Notebook: a nanobody against a HicB-like antitoxin

The target is the HicB-like antitoxin of toxin-antitoxin system domain-containing protein, from Microgenomates group; the sequence may be one domain of it.

Target sequence: MSKTPPRLTDKFQIQKKRVILDTMKTNILKYNVIIKKEDKYFVAYVPTLGISDFGKSLEEAKKNVKAAITVHVEGLIKTKSEVPPPDNEDFYISQAEITINKNPKFAY

Starting nanobody, numbered sequentially along the chain: QVQLVESGGGLVQPGGRLRLSCAASGFETNRPLVQWYRQSPGTERELVAAIALSGGHTDYGDSVKGRFTISRDNAKTTVYLEMNSLKPEDTATYYCSAFQPLDKYWGRGTQVTVSS

The predicted pose of the binder on its target:
Amino acid sequence: MSKTPPRLTDKFQIQKKRVILDTMKTNILKYNVIIKKEDKYFVAYVPTLGISDFGKSLEEAKKNVKAAITVHVEGLIKTKSEVPPPDNEDFYISQAEITINKNPKFAY
Amino acid sequence: QVQLVESGGGLVQPGGRLRLSCAASGFETNRPLVQWYRQSPGTERELVAAIALSGGHTDYGDSVKGRFTISRDNAKTTVYLEMNSLKPEDTATYYCSAFQPLDKYWGRGTQVTVSS
């Protein structure tokens, strides 16, 4: 009996497993987030998606933008739109300090 | 060119209503954050309201909570500030600002005067 589960249910079980795997399959998508403190807010920007959010703290901004990314990507999937590919490559930001002997004119 | 144009300011009696608009041009479709500020002569600019266009998250200054509502149109090209229960202390020049993407841009302002 267990060796020969119902033949229709075998096909259904296989398809159900594939559907379950598809629907339960967790896709981990990573998008780079740039956060800048501006006045009383932390503004979080997602370059690849062109979306942002904000918070009154770094952690709140991170939380809010993560939720915004999720809603945005789910919306694209729901409408069968293309989803911008995730940011899989390593990305580094640093600062370089220089000393110059002249007074620069800054472009504002 | 990025441009922000405020409109809808004017003279109104205390307890009245006013709707400000902030029309944006030259911006990308998904602007990250739009804010309303106000300033009276001799004071610093005060944050009034903020909206994240992507997620719809909003925030308000304490002095306007419950009276003002920030919103956006369906195309996300115009942001509104609905001002209810206006008080004389709401008299100020109201400025719209927006980020693209992390550079902040300002409008020229629109005057709101609440007089008894």

Every structure here is a computed model, and every verdict on binding is read from such models and their interface scores, not from an experiment.

The first candidate carries one swap, A52T, in the binder's second binding loop (CDR2). Due to A52T, the interaction is predicted to be undermined, and the incumbent stays. The binder's A52 sits against the target's D53 and F54. T52 has no reliable modelled placement, so its contacts can't be read. Threonine is bulkier and more polar than alanine, which may suit this spot poorly.

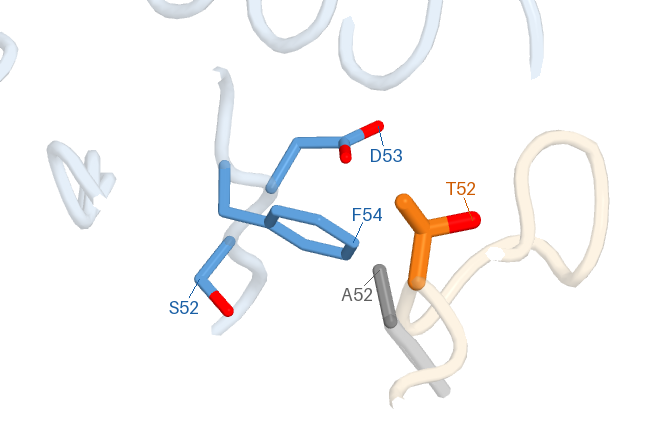
Close-up of A52T laid onto the earlier design's pose, with the old side chain gray, the new one orange, and the target's S52, D53 and F54 blue. Here and below, any dashes link polar atoms that lie close in one sampled model; the text counts only contacts that most of the models share.

The next candidate combines A50V, I51D and D59Y in CDR2 with L102V in CDR3. The set is worth a look, because it is predicted to impair binding to the target; none of it is kept. In the incumbent, D59 forms a salt bridge with the target's K56 and hydrogen bonds to Y41, A50 touches Y41, I51 makes only slight contact with F54, and L102 lies against I34, K36 and Y45. The new side chains can't be placed with confidence. Losing the negative charge of D59 probably costs something, but the four swaps can't be separated.

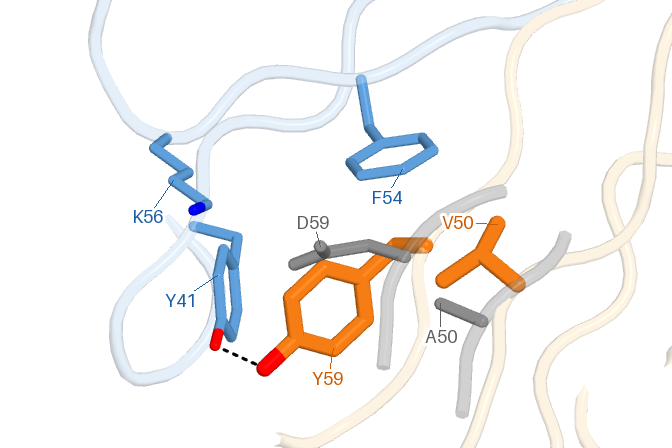
Close-up of D59Y and A50V, with the target's Y41, F54 and K56.

P101D changes one CDR3 residue. The variant has been compared with the incumbent, and its predicted binding is judged equivalent, so P101 stays. P101 rests against the target's Y45; D101 does too, and adds a hydrogen bond to it. Elsewhere, the binder's H57 gains a hydrogen bond to N64, while S54 loses its contacts with I51 and the backbone of S52, and L102 loses its backbone hydrogen bond to K36. Gains and losses plausibly cancel.

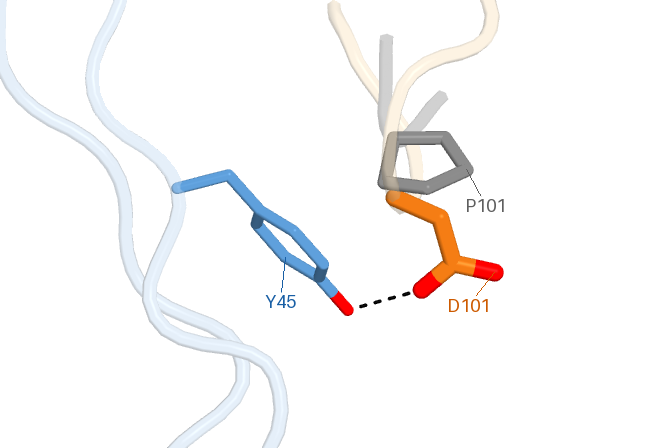
Close-up of P101D beside the target's Y45.

Now four swaps go in together: N30Q in CDR1, and A52L, S54M and D59F in CDR2. The interaction made by this variant is predicted to lose strength against the incumbent, which is retained. N30 had only slight contact with the target's G50, but S54 touches I51 and hydrogen bonds to the backbone of S52, and D59 holds K56 and Y41. None of the replacements has a dependable pose. Phenylalanine can't replace aspartate's charge opposite K56, a likely part of the loss, though the set hides each share.

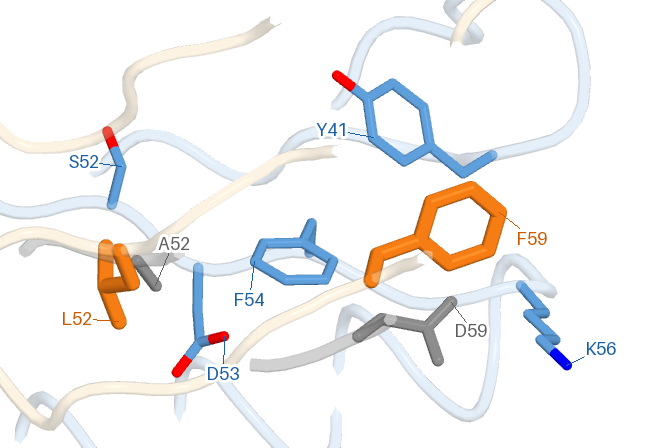
Close-up of D59F and A52L, with the target's Y41, S52, D53, F54 and K56.

A related set follows: N30Q, A52W, S54T and D59V. The target is predicted to associate with this variant less readily than with the incumbent, so nothing is carried forward. The same four binder positions are disturbed, and again the model settles on no trustworthy contacts for them. Valine at 59 is uncharged, so the salt bridge to the target's K56 can't form; tryptophan at 52 is far larger than alanine. Either could contribute, and the test doesn't say which.

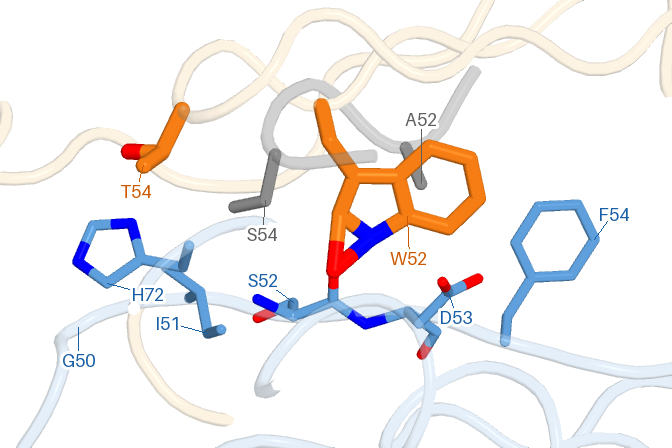
Close-up of A52W and S54T, with the target's G50, I51, S52, D53, F54 and H72.

A50L is a single swap in CDR2. Due to A50L, the interaction is predicted to be essentially undisturbed, and A50 remains. A50 touches the target's Y41; the larger, still nonpolar L50 reaches both Y41 and F54. In exchange, the binder's L102 gives up its side-chain contacts with K36 and Y45. The local gain seems to be paid for in CDR3.

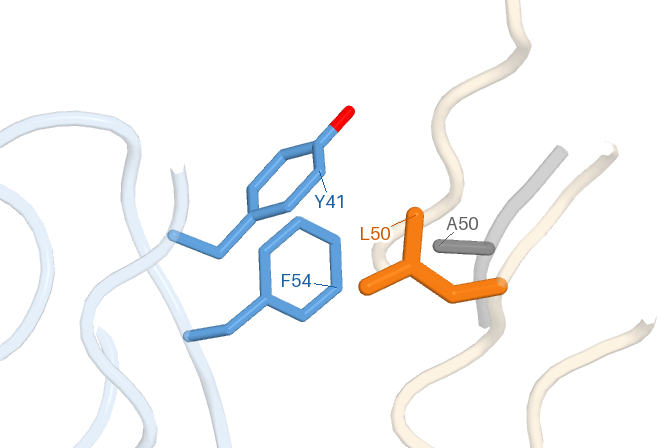
Close-up of A50L, with the target's Y41 and F54.

Three CDR1 swaps, R31A, P32E and L33P, are joined by F99P in CDR3. The set is worth a look, because it is predicted to impair binding to the target, and the incumbent stands. Before the change, P32 makes a backbone hydrogen bond to S52, L33 covers F54, and F99 lies on E38 and V43; R31 only grazes S52. Afterward no pose is firm enough to interpret. Two larger nonpolar side chains are cut down to proline, a plausible cost, but no single swap can be blamed.

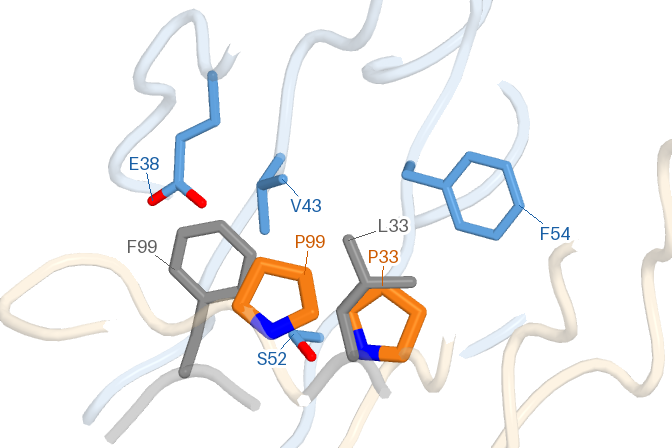
Close-up of L33P and F99P, with the target's E38, V43, S52 and F54.

H57R alters one CDR2 residue. The variant has been compared with the incumbent, and its predicted binding is judged better, so R57 is carried forward. H57 touches the target's D53 and F54. R57 keeps both, extends to N64 with contact and a hydrogen bond, and forms a salt bridge with D53. A positive side chain facing an acidic one is the likely reason.

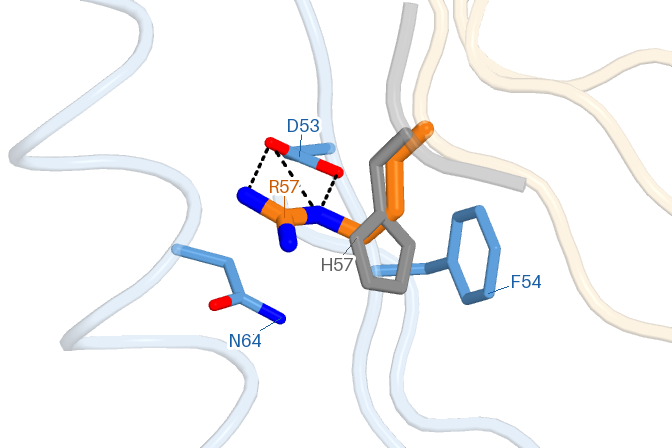
Close-up of H57R, with the target's D53, F54 and N64.

L33I, in CDR1, swaps one nonpolar side chain for another of the same size. The interaction made by this variant is predicted to gain strength over the incumbent, and I33 is kept. L33 lies on the target's V43 and F54; I33 sits on S52, D53 and F54 instead, and the binder's A50 now also meets F54. The different branching may simply fit better around F54.

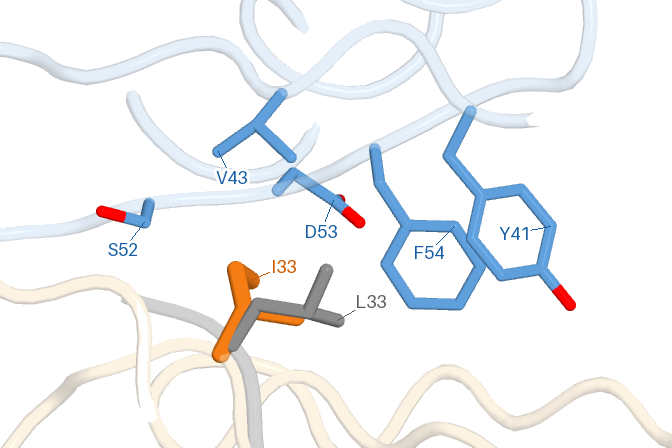
Close-up of L33I, with the target's Y41, V43, S52, D53 and F54.

I33M tries a third nonpolar side chain at the same position. The target is predicted to associate with this variant less readily than with the incumbent, and I33 stays. M33 moves to Y41, V43 and F54, leaving S52 and D53. The binder's P32 gains a backbone hydrogen bond to S52, but A50 loses F54. Methionine is as nonpolar as isoleucine, so shape seems to matter here as well as polarity.

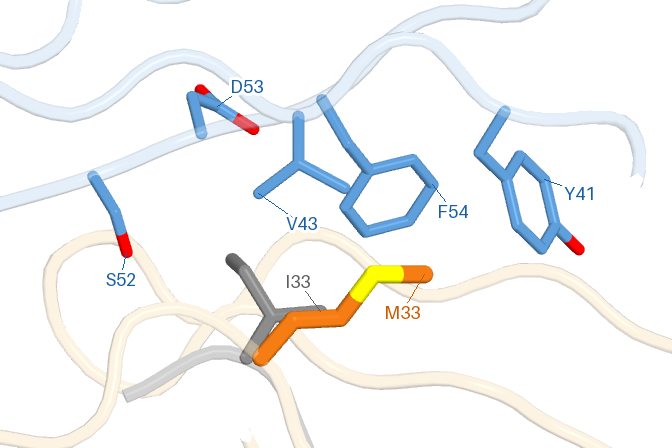
Close-up of I33M, with the target's Y41, V43, S52, D53 and F54.

Two CDR3 swaps come together, F99L and P101E. Due to F99L and P101E, the interaction is predicted to be reinforced, and both are carried forward. F99 rests on the target's V43; L99 touches V43 and E38. E101 stays against Y45, as P101 did. The binder's R31 also gains a backbone-to-backbone hydrogen bond with S52. Leucine remains a good nonpolar partner for V43, but the pair's benefit can't be divided.

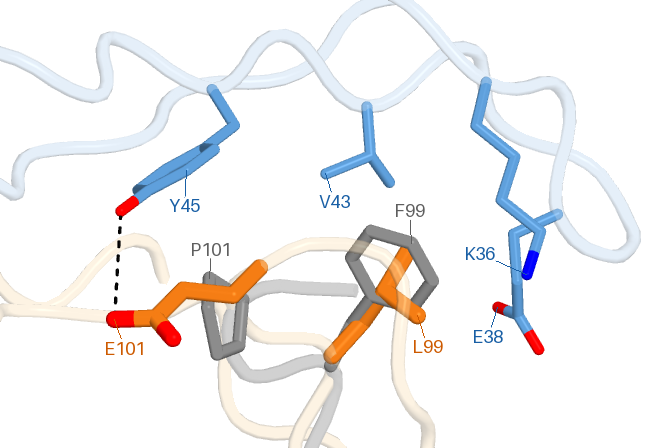
Close-up of F99L and P101E, with the target's K36, E38, V43 and Y45.

S54V is a lone CDR2 swap. It is worth a look, because it is predicted not to move binding to the target appreciably; S54 is retained. S54 touches the target's I51, while V54 touches I51 and A68. Nonpolar valine suits these neighbours, yet the extra contact brings no clear predicted gain.

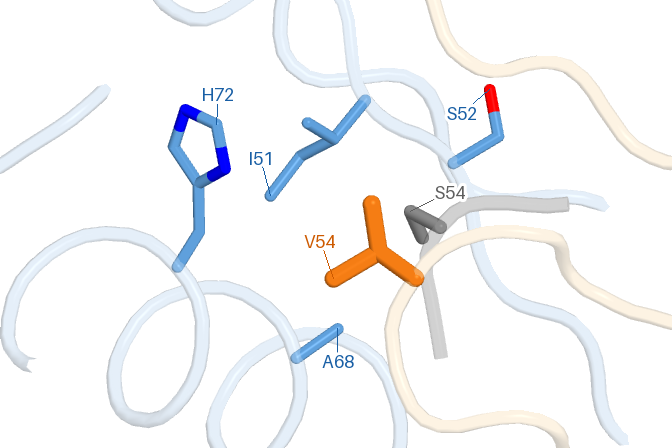
Close-up of S54V, with the target's I51, S52, A68 and H72.

G55T fills a CDR2 position that has no steady target contact. The variant has been compared with the incumbent, and its predicted binding is judged equivalent, so G55 stays. T55 hydrogen bonds to the target's D53 and touches A68, and the binder's N30 gains a hydrogen bond to Y45. The contacts don't explain why these additions earn nothing.

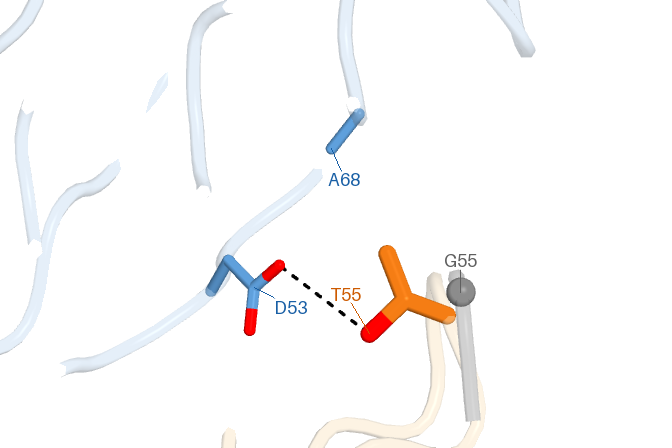
Close-up of G55T, with the target's D53 and A68.

A52K puts a long, positive side chain in place of the small A52. The interaction made by this variant is predicted to lose a great deal of strength against the incumbent, which stays. A52 sits on D53 and F54; K52 has no dependable placement. An acidic neighbour might seem to invite lysine, but its bulk probably doesn't fit here, and R57 already pairs with D53.

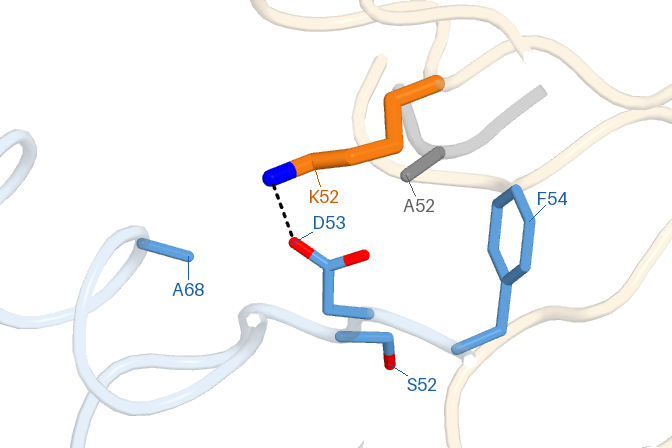
Close-up of A52K, with the target's S52, D53, F54 and A68.

K104H is a single swap near the end of CDR3. The target is predicted to associate with this variant less readily than with the incumbent, so K104 remains. K104 forms a salt bridge with the target's E38; H104 keeps only a hydrogen bond to it. Histidine is mostly uncharged at neutral pH, which probably weakens the attraction.

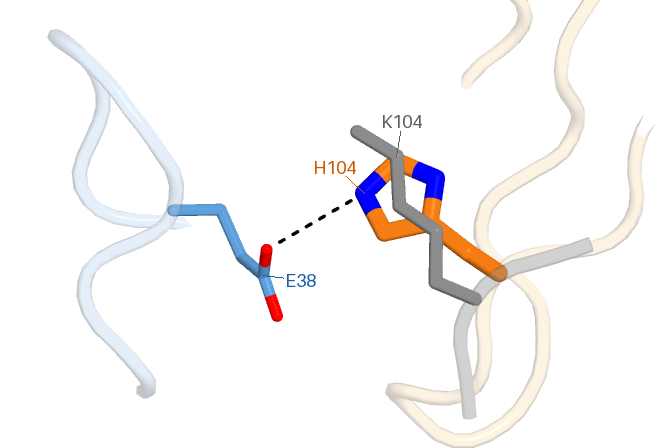
Close-up of K104H beside the target's E38.

S54V returns, now with Q100L, E101R and K104R in CDR3. Due to the four swaps, the interaction is predicted to be reinforced, and all are carried forward. V54 again touches I51 and A68, R101 stays against Y45, and R104 preserves the salt bridge with E38. Neither Q100 nor L100 has a steady target contact. S54V alone made no clear difference earlier, and these contacts don't reveal where the gain arises.

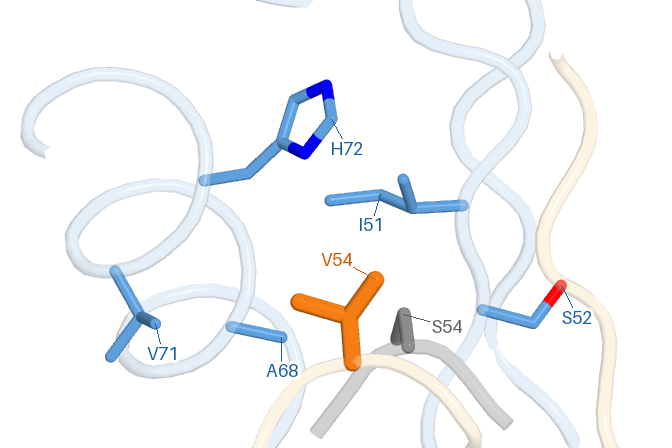
Close-up of S54V, with the target's I51, S52, A68, V71 and H72.

T29F, R31Y and I33T in CDR1 are combined with L99N in CDR3. The set is worth a look, because it is predicted to impair binding to the target severely; the incumbent stays. T33 and N99 add hydrogen bonds, including to S52, E38 and Y45, and Y31 touches I51 and H72. Meanwhile T33 no longer meets D53, R57 loses its side-chain packing against D53, and R101 leaves Y45. Trading nonpolar I33 and L99 for polar residues is a likely cost, though the swaps aren't isolated.

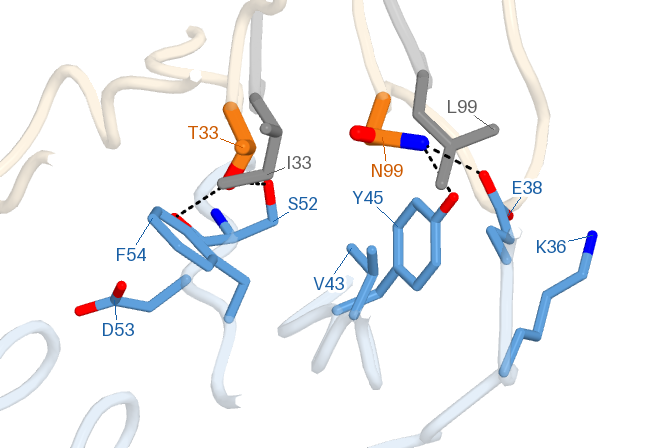
Close-up of I33T and L99N, with the target's K36, E38, V43, Y45, S52, D53 and F54.

V54H in CDR2 is paired with L102V in CDR3. The variant has been compared with the incumbent, and its predicted binding is judged worse, so V54 and L102 stay. H54 gains contact and a hydrogen bond with the target's H72 but leaves A68. V102 keeps the backbone hydrogen bond to K36 but loses the side-chain contacts with I34, K36 and Y45. The shorter valine probably covers less nonpolar surface, though the pair can't be separated.

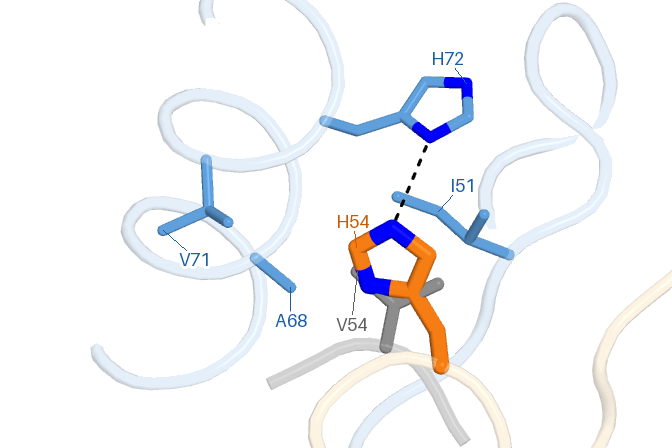
Close-up of V54H, with the target's I51, A68, V71 and H72.

The best design overall is therefore the incumbent carrying L33I, S54V, H57R, F99L, Q100L, P101R and K104R, predicted to bind far better than the start.

Best design: QVQLVESGGGLVQPGGRLRLSCAASGFETNRPIVQWYRQSPGTERELVAAIALVGGRTDYGDSVKGRFTISRDNAKTTVYLEMNSLKPEDTATYYCSALLRLDRYWGRGTQVTVSS

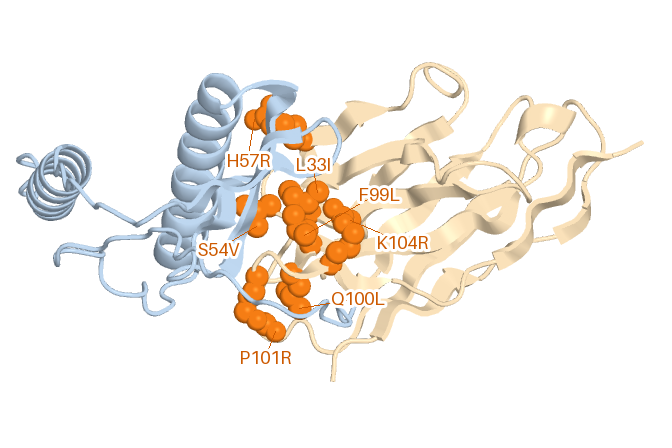
The whole final complex, target pale blue and binder pale orange, with the side chains that differ from the start as orange spheres.

What this target wants, as far as the predictions favor anything, is a nonpolar core edged with matched charges. At 33, isoleucine is favored over leucine and methionine against the target's F54. At 52, alanine should stay: threonine and lysine each fail alone, and larger nonpolar residues appear only in losing sets. At 50, alanine or leucine serves. Position 54 accepts serine or valine. At 99, leucine beside V43 looks suitable, and at 102 leucine is worth keeping, though both rest on combined swaps.

For charge, arginine at 57 is the clearest gain, reaching the target's D53 and N64. A positive residue at 104 suits E38, with lysine favored over histidine and arginine present in the best design. Aspartate at 59 faces K56 and K40; every set that replaces it is predicted to do worse, but it is never tested alone. Position 101 tolerates varied side chains against Y45. The things to avoid are bulk at 52, loss of charge at 59 or 104, and counting new hydrogen bonds as gains when nonpolar contacts are given up for them.